The target is a transcription regulator AsnC/Lrp ligand binding domain-containing protein from Archaea.

Target sequence, possibly a single domain of the protein: MWTGELVLLAYVLITVKSGSEREFLKQISKFNQVVEANLVIGENDIVIKIDVKDISHMDKFLTDKLRVLPDVFLTTTMIITEQFKTKKA

Starting minibinder sequence: PLRPIDRADLEGVFRAHKRFAKEEYLTESQRALSAQFAAWAGENLKNPKGLFPPTTADLIRLMGRYARRLGREVPRRRARRANQ

This is the structural model for those sequences.
Amino acid sequence: MWTGELVLLAYVLITVKSGSEREFLKQISKFNQVVEANLVIGENDIVIKIDVKDISHMDKFLTDKLRVLPDVFLTTTMIITEQFKTKKA
Amino acid sequence: PLRPIDRADLEGVFRAHKRFAKEEYLTESQRALSAQFAAWAGENLKNPKGLFPPTTADLIRLMGRYARRLGREVPRRRARRANQ
Repeated sequence: MWTGELVLLAYVLITVKSGSEREFLKQISKFNQVVEANLVIGENDIVIKIDVKDISHMDKFLTDKLRVLPDVFLTTTMIITEQFKTKKA
Repeated sequence: PLRPIDRADLEGVFRAHKRFAKEEYLTESQRALSAQFAAWAGENLKNPKGLFPPTTADLIRLMGRYARRLGREVPRRRARRANQ
């Protein structure tokens, strides 16, 4: 039997080398920590949502998995401190 | 512009979140997150070099921003209201 545990959610805004967006998305889709990935038009090219156990795992993911990918120029992390439910439909 | 993160920044983040982890005015979620940040910061203070990879420095900055937000949410007693 198990009761609730903390997860840490964050959005990461990513700028990649021009033309590498699709290949980059393929690479990050393989990470279990990535629960959403979107190609966007704006100051950044890609927005992902990550789900990790805690801040230590977040640091490891950003450092060891995300930032080591070859075409990443800039990442900006925003930790979700509180989620508000919105009405569907 | 972003300035480099040093050990004093990490110490400040550690102390602030250690305090907020016990602040009863905050919600359980806010205290739990601060406890997590304090534990992580405390562990990183064991590294004497004081040089942080870019992603680690960014997380320290985020913890600082969160501490400032939490400080604004906690009611502040008027210090000048000493015994009127």

Everything we say here about structures and binding comes from computational prediction, with nothing measured.

## Design 1: L59R

We begin with L59R, in the binder's third helix, and predicted affinity is far lower. The original leucine lies against the target's Ile55 and Asp59. You might expect arginine to pair with that aspartate, but the binder can no longer be placed reliably. The likely problem is a long, charged side chain on a patch that needs hydrophobic cover. The starting sequence remains the current lead.

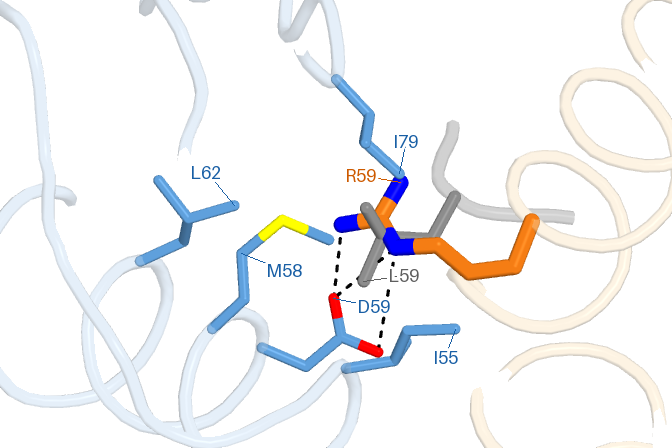
L59R, with the old side chain in gray, the new one in orange, and target residues including Ile55, Asp59 and Leu62 in blue. The close-ups each come from a single predicted structure, whose polar contacts are dashed; a bond that most other predictions lack is treated as absent in the text.

## Design 2: L62M

One turn along the same helix, L62M comes out behind in the prediction. The binder's Leu62 touches Thr77 and Ile79 on a target strand, whereas methionine keeps only Ile79. Both side chains are hydrophobic, so the difference probably lies in shape, with the forked leucine spanning the strand better.

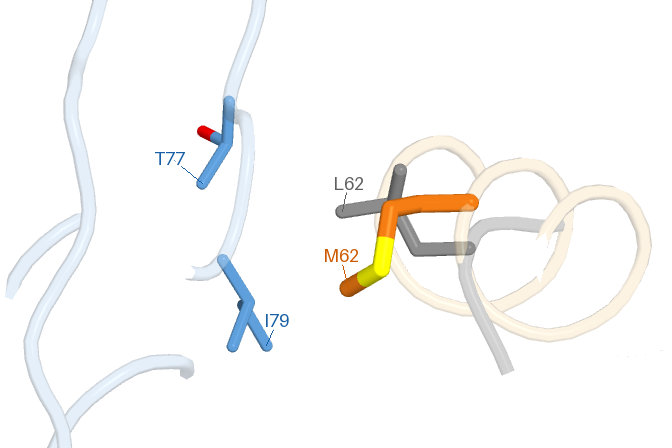
L62M beside the target's Thr77 and Ile79.

## Design 3: T56L

With T56L, also in helix 3, the modelled interface deteriorates sharply. The binder's Thr56 forms a hydrogen bond to the target's Asp59, and the leucine variant has no dependable binding position. Leucine cannot make that bond, and it may also crowd a carboxylate that prefers polar company.

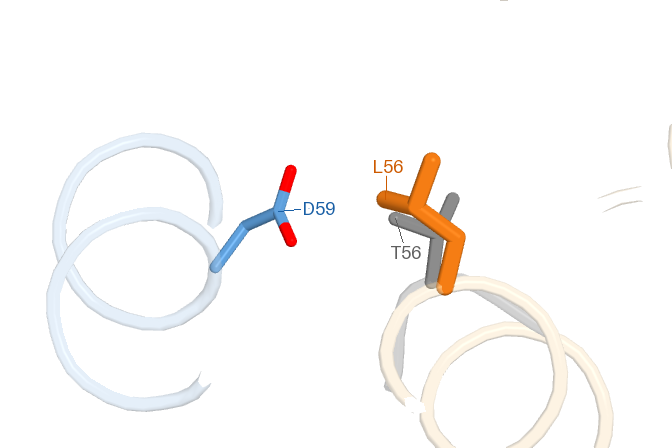
T56L next to the target's Asp59.

## Design 4: M63R

Staying on helix 3, we have M63R, which falls far behind in the prediction. The binder's Met63 rests on the target's Ile55; with arginine, the arrangement of the complex becomes uncertain. As at binder position 59, a charge seems a poor replacement for a nonpolar neighbor of this isoleucine.

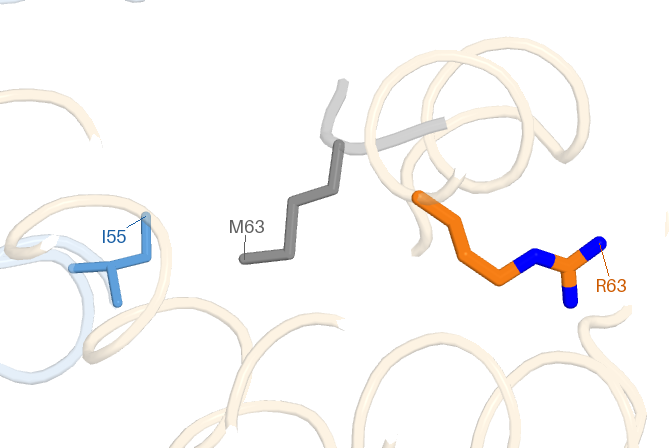
M63R laid onto the earlier design's pose, with the target's Ile55.

## Design 5: Q36L

Now we cross to helix 2 for Q36L, and predicted affinity is much lower. The binder's Gln36 sits against the target's Asp54 and Ile55 and hydrogen bonds to the Ile55 backbone. Leucine has no amide to offer, and no convincing complex emerges. We can infer that this spot needs a polar partner for the backbone.

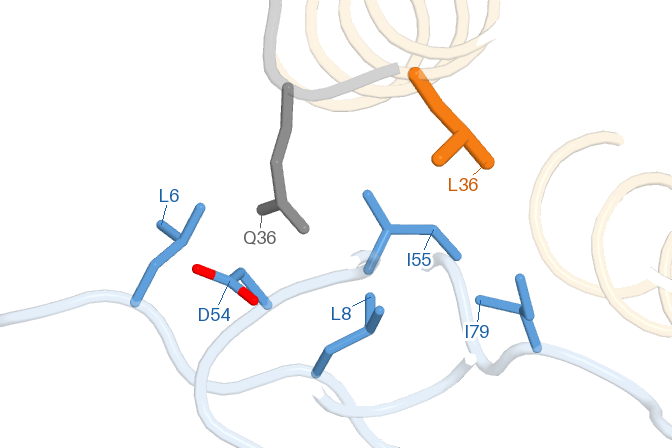
Q36L overlaid on the earlier design's pose, among target residues including Leu6, Asp54 and Ile55.

## Design 6: Q36N

At the same position, Q36N improves the modelled interface. Asparagine keeps the contacts with the target's Asp54 and Ile55, including the backbone hydrogen bond, on a side chain one carbon shorter. Elsewhere, the binder's Trp40 and Thr56 now pack against the target's Asp59, and the binder's Leu59 reaches the target's Leu62.

Perhaps the shorter amide lets the helices settle closer while preserving the bond that leucine cannot make. This design becomes the current lead.

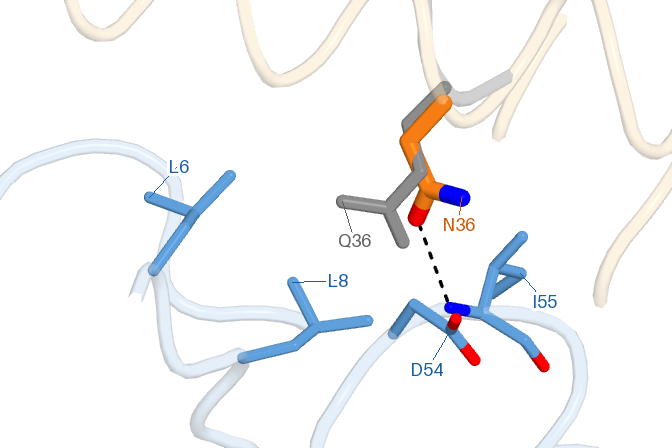
Q36N with the target's Leu6, Leu8, Asp54 and Ile55.

## Design 7: L62F

Back on helix 3, L62F gives lower predicted affinity than the current lead. Phenylalanine retains the target's Ile79 but trades Thr77 for Thr81. Like methionine, it gives up part of leucine's footprint on the strand, and the new loop contact apparently does not compensate.

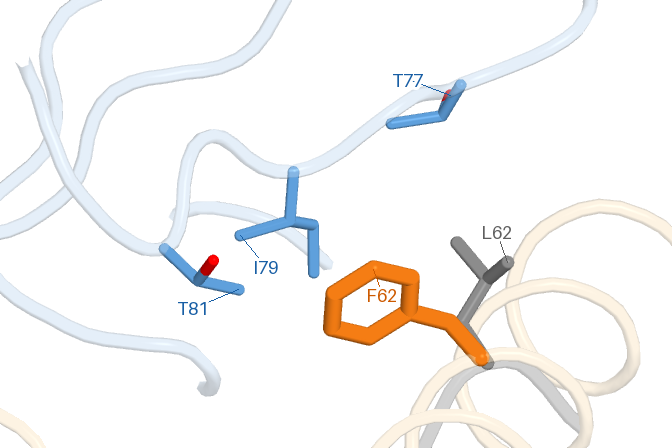
L62F alongside the target's Thr77, Ile79 and Thr81.

## Design 8: T27I

T27I, a swap in a binder loop, comes out far behind in the prediction. Thr27 has no consistent contact with the target, yet with isoleucine the binder lacks a well-defined placement, so the contacts do not explain this result. One possibility is that the threonine hydroxyl helps organize the start of helix 2.

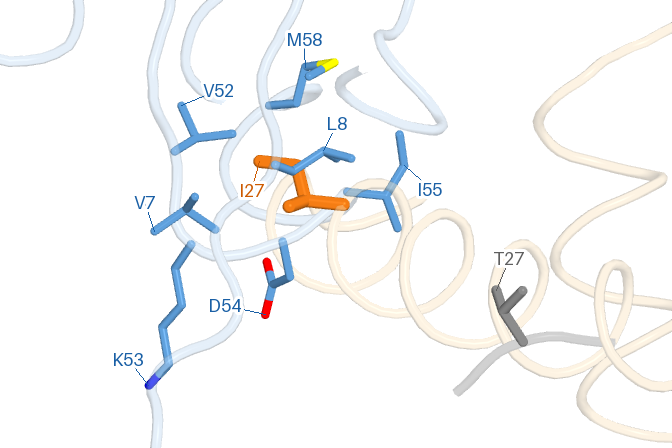
T27I superimposed on the earlier design's pose, with target residues including Val7, Lys53 and Asp54.

## Design 9: L59I

Next is L59I, and the modelled interface deteriorates badly. In the current lead, the binder's Leu59 touches the target's Ile55, Asp59 and Leu62; isoleucine holds only Asp59. The binder's Thr55 also loses its packing against the target's Arg67, as does the binder's Thr56 against the target's Asp59.

Isoleucine has the same atoms as leucine but branches nearer the backbone. Hydrophobicity alone therefore seems insufficient here, and the position of the branch appears to matter.

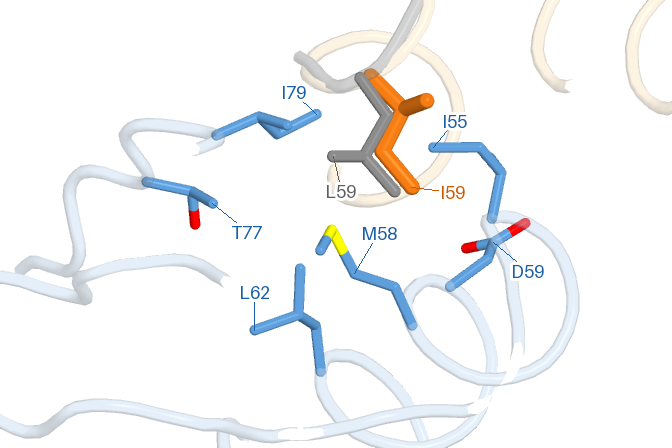
L59I amid target residues including Ile55, Met58, Asp59 and Leu62.

## Design 10: T27Y

We return to the loop with T27Y, where predicted affinity drops steeply. Again, replacing a residue with no lasting target contact leaves the binding mode unresolved. Isoleucine and tyrosine are both larger than threonine, which suggests that the loop needs something small and polar, although the contacts cannot confirm it.

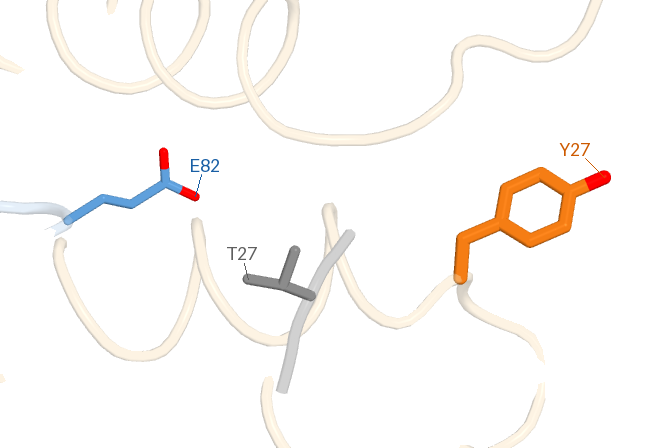
T27Y placed on the earlier design's pose, with the target's Glu82.

## Design 11: Y66A

Y66A, farther along helix 3, puts the design far behind in the prediction. The binder's Tyr66 leans on Thr81 in a target loop. Cut it back to a methyl group and we get no trustworthy complex, presumably because alanine cannot supply the reach and surface of the ring.

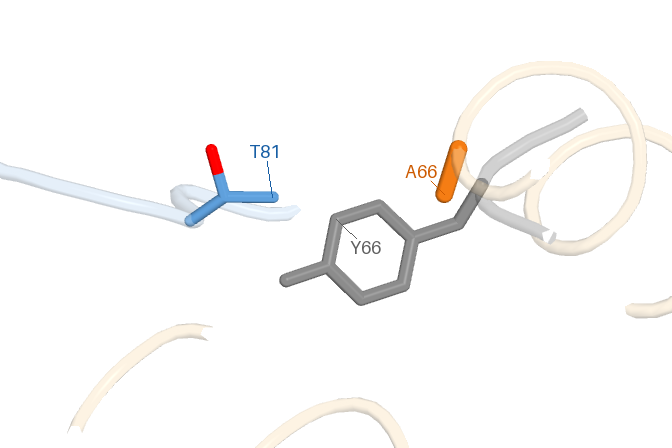
Y66A near the target's Thr81.

## Design 12: T55A

With T55A, early in helix 3, predicted affinity is higher. The binder's Thr55 touches the target's Leu62 and Arg67 and hydrogen bonds to its Thr63. Alanine keeps only the Leu62 contact, but the binder's Leu59 now also reaches the target's Met58.

Notice that we lose a hydrogen bond here. A plausible reading is that the smaller residue allows closer hydrophobic packing, which is worth more than that bond. The current lead now carries Q36N+T55A.

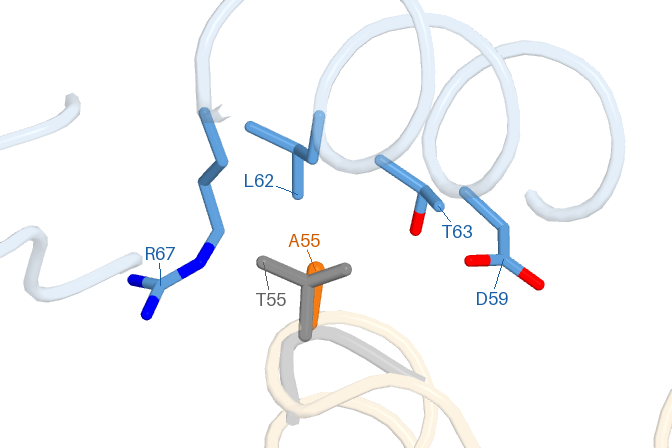
T55A facing the target's Asp59, Leu62, Thr63 and Arg67.

## Design 13: W40Y

On helix 2, W40Y leaves predicted affinity about the same. Either ring covers the target's Ile55, Ser56 and Asp59, and tyrosine adds a hydrogen bond to Asp59. Meanwhile, packing is lost between the binder's Pro53 and the target's Thr63, and between the binder's Thr56 and the target's Asp59. Gain and loss may simply cancel, and the current lead keeps tryptophan.

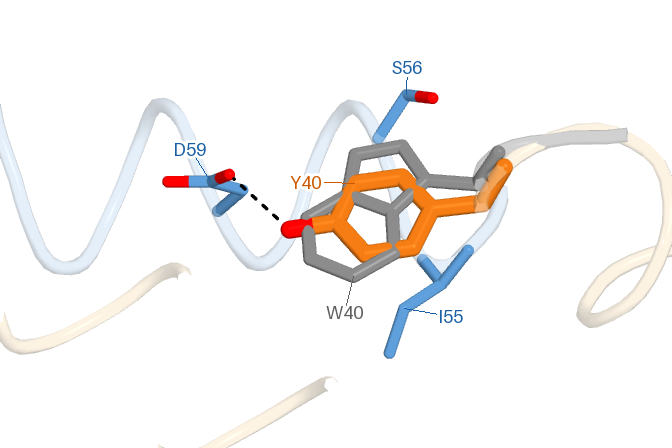
W40Y against the target's Ile55, Ser56 and Asp59.

## Design 14: L62F with Ala55 present

L62F appears again, now on Q36N+T55A, and the modelled interface deteriorates severely. This time phenylalanine holds the target's Thr77 and loses Ile79, while the binder's Leu59 parts from the target's Met58. In neither background does the ring span the strand as leucine does, and here its bulk may also prop the helix away.

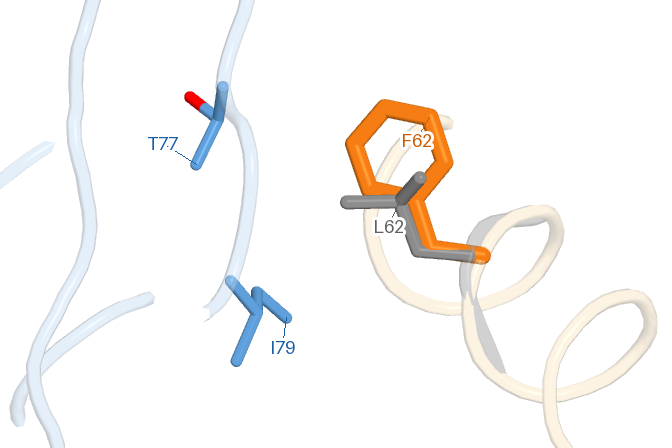
L62F with the target's Thr77 and Ile79.

## Design 15: S29R

S29R, near the start of helix 2, comes out ahead in the prediction. Serine makes no persistent contact with the target, whereas arginine forms a hydrogen bond to the backbone of the target's Val7. The benefit probably comes from reach, since arginine carries its hydrogen bond donors far enough to meet that loop. This swap joins the current lead.

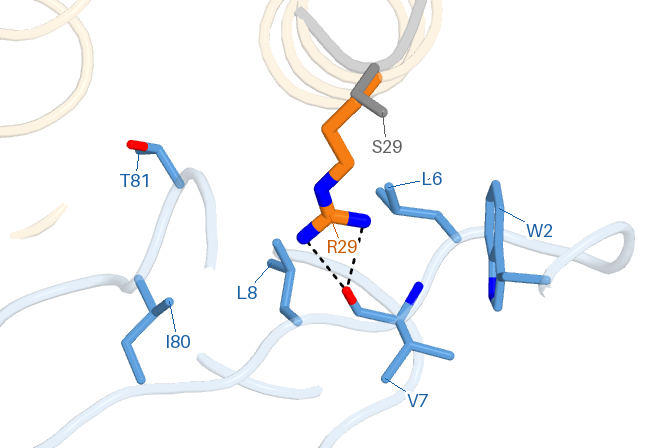
S29R with target residues including Leu6, Val7 and Leu8.

## Design 16: R69S

R69S, late in helix 3, runs about level with the current lead in the prediction. The binder's Arg69 only grazes the target's Thr81, and serine has no regular contact at all. There seems to be little to lose here, and the swap is not carried forward.

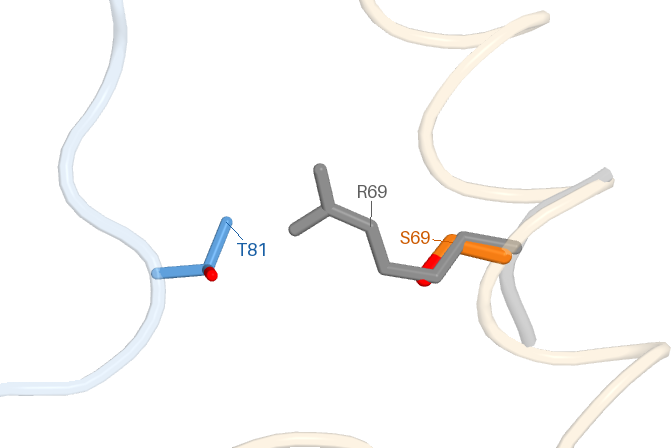
R69S and the target's Thr81.

## Design 17: A32L

With A32L on helix 2, predicted affinity is essentially unchanged. Alanine just brushes the target's Leu6, and leucine makes fuller contact with it. Extra packing on this loop apparently adds little, perhaps because it lies at the rim of the site. The current lead retains alanine.

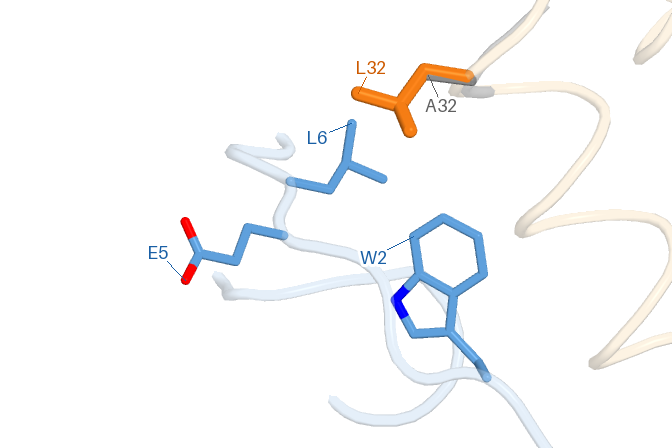
A32L near the target's Trp2, Glu5 and Leu6.

## Design 18: K22E

K22E reverses a charge on helix 1, and the modelled interface holds steady. Neither lysine nor glutamate keeps up any contact with the target, which probably explains the indifference. Lysine stays.

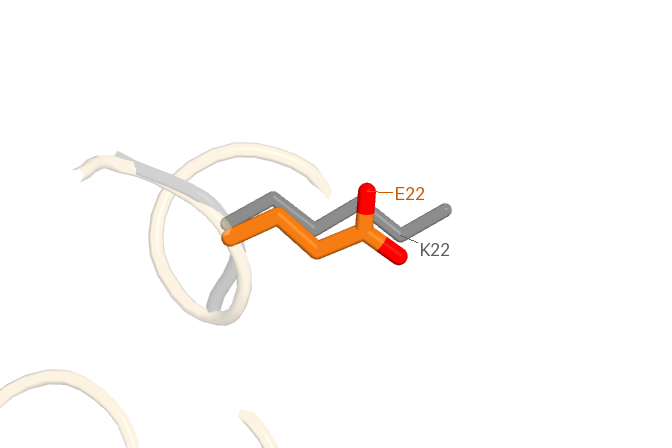
K22E, with no target residue close enough to be drawn.

## The overall best design

The best design in the series carries S29R+Q36N+T55A. It comes out far ahead of the start in the prediction, and its interface is modelled with confidence.

Its sequence is: PLRPIDRADLEGVFRAHKRFAKEEYLTERQRALSANFAAWAGENLKNPKGLFPPATADLIRLMGRYARRLGREVPRRRARRANQ

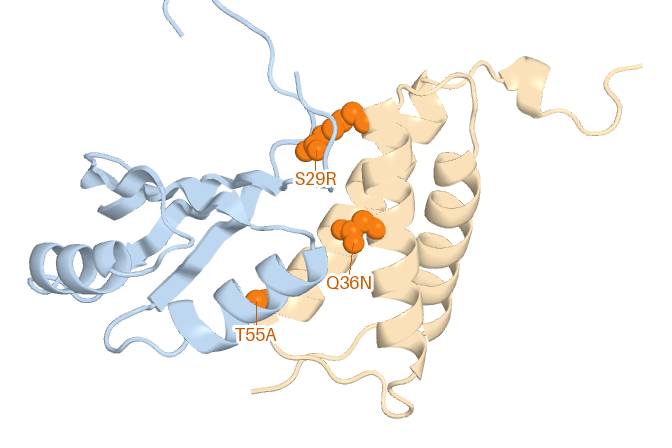
The whole final complex, with the target in pale blue, the binder in pale orange, and the side chains from S29R+Q36N+T55A as orange spheres.

## What this target wants

The predictions favor a hydrophobic cluster around the target's Ile55, supplied by the binder's Phe37, Trp40, Leu59 and Met63. Leucine is strongly preferred at binder position 59, while position 40 accepts tryptophan or tyrosine. Beside that cluster, the binder's Leu62 spans the target's Thr77 and Ile79, and the binder's Leu33 and Tyr66 cover the target's Thr81.

They also favor well-placed polar groups on the binder: a short amide at 36 for the target's Ile55 backbone, threonine at 56 for its Asp59, and a long donor at 29 for its Val7 backbone. At binder position 55, a small alanine is preferred even at the cost of a hydrogen bond.

As for what to avoid in the binder, the predictions argue against arginine at 59 or 63, leucine at 36 or 56, and removal of the ring at 66. They also disfavor differently shaped hydrophobes, namely isoleucine at 59 and methionine or phenylalanine at 62. The swaps tried at 22, 32 and 69 make little difference, but Thr27 looks worth keeping, a reminder that a residue can matter without steadily touching the target.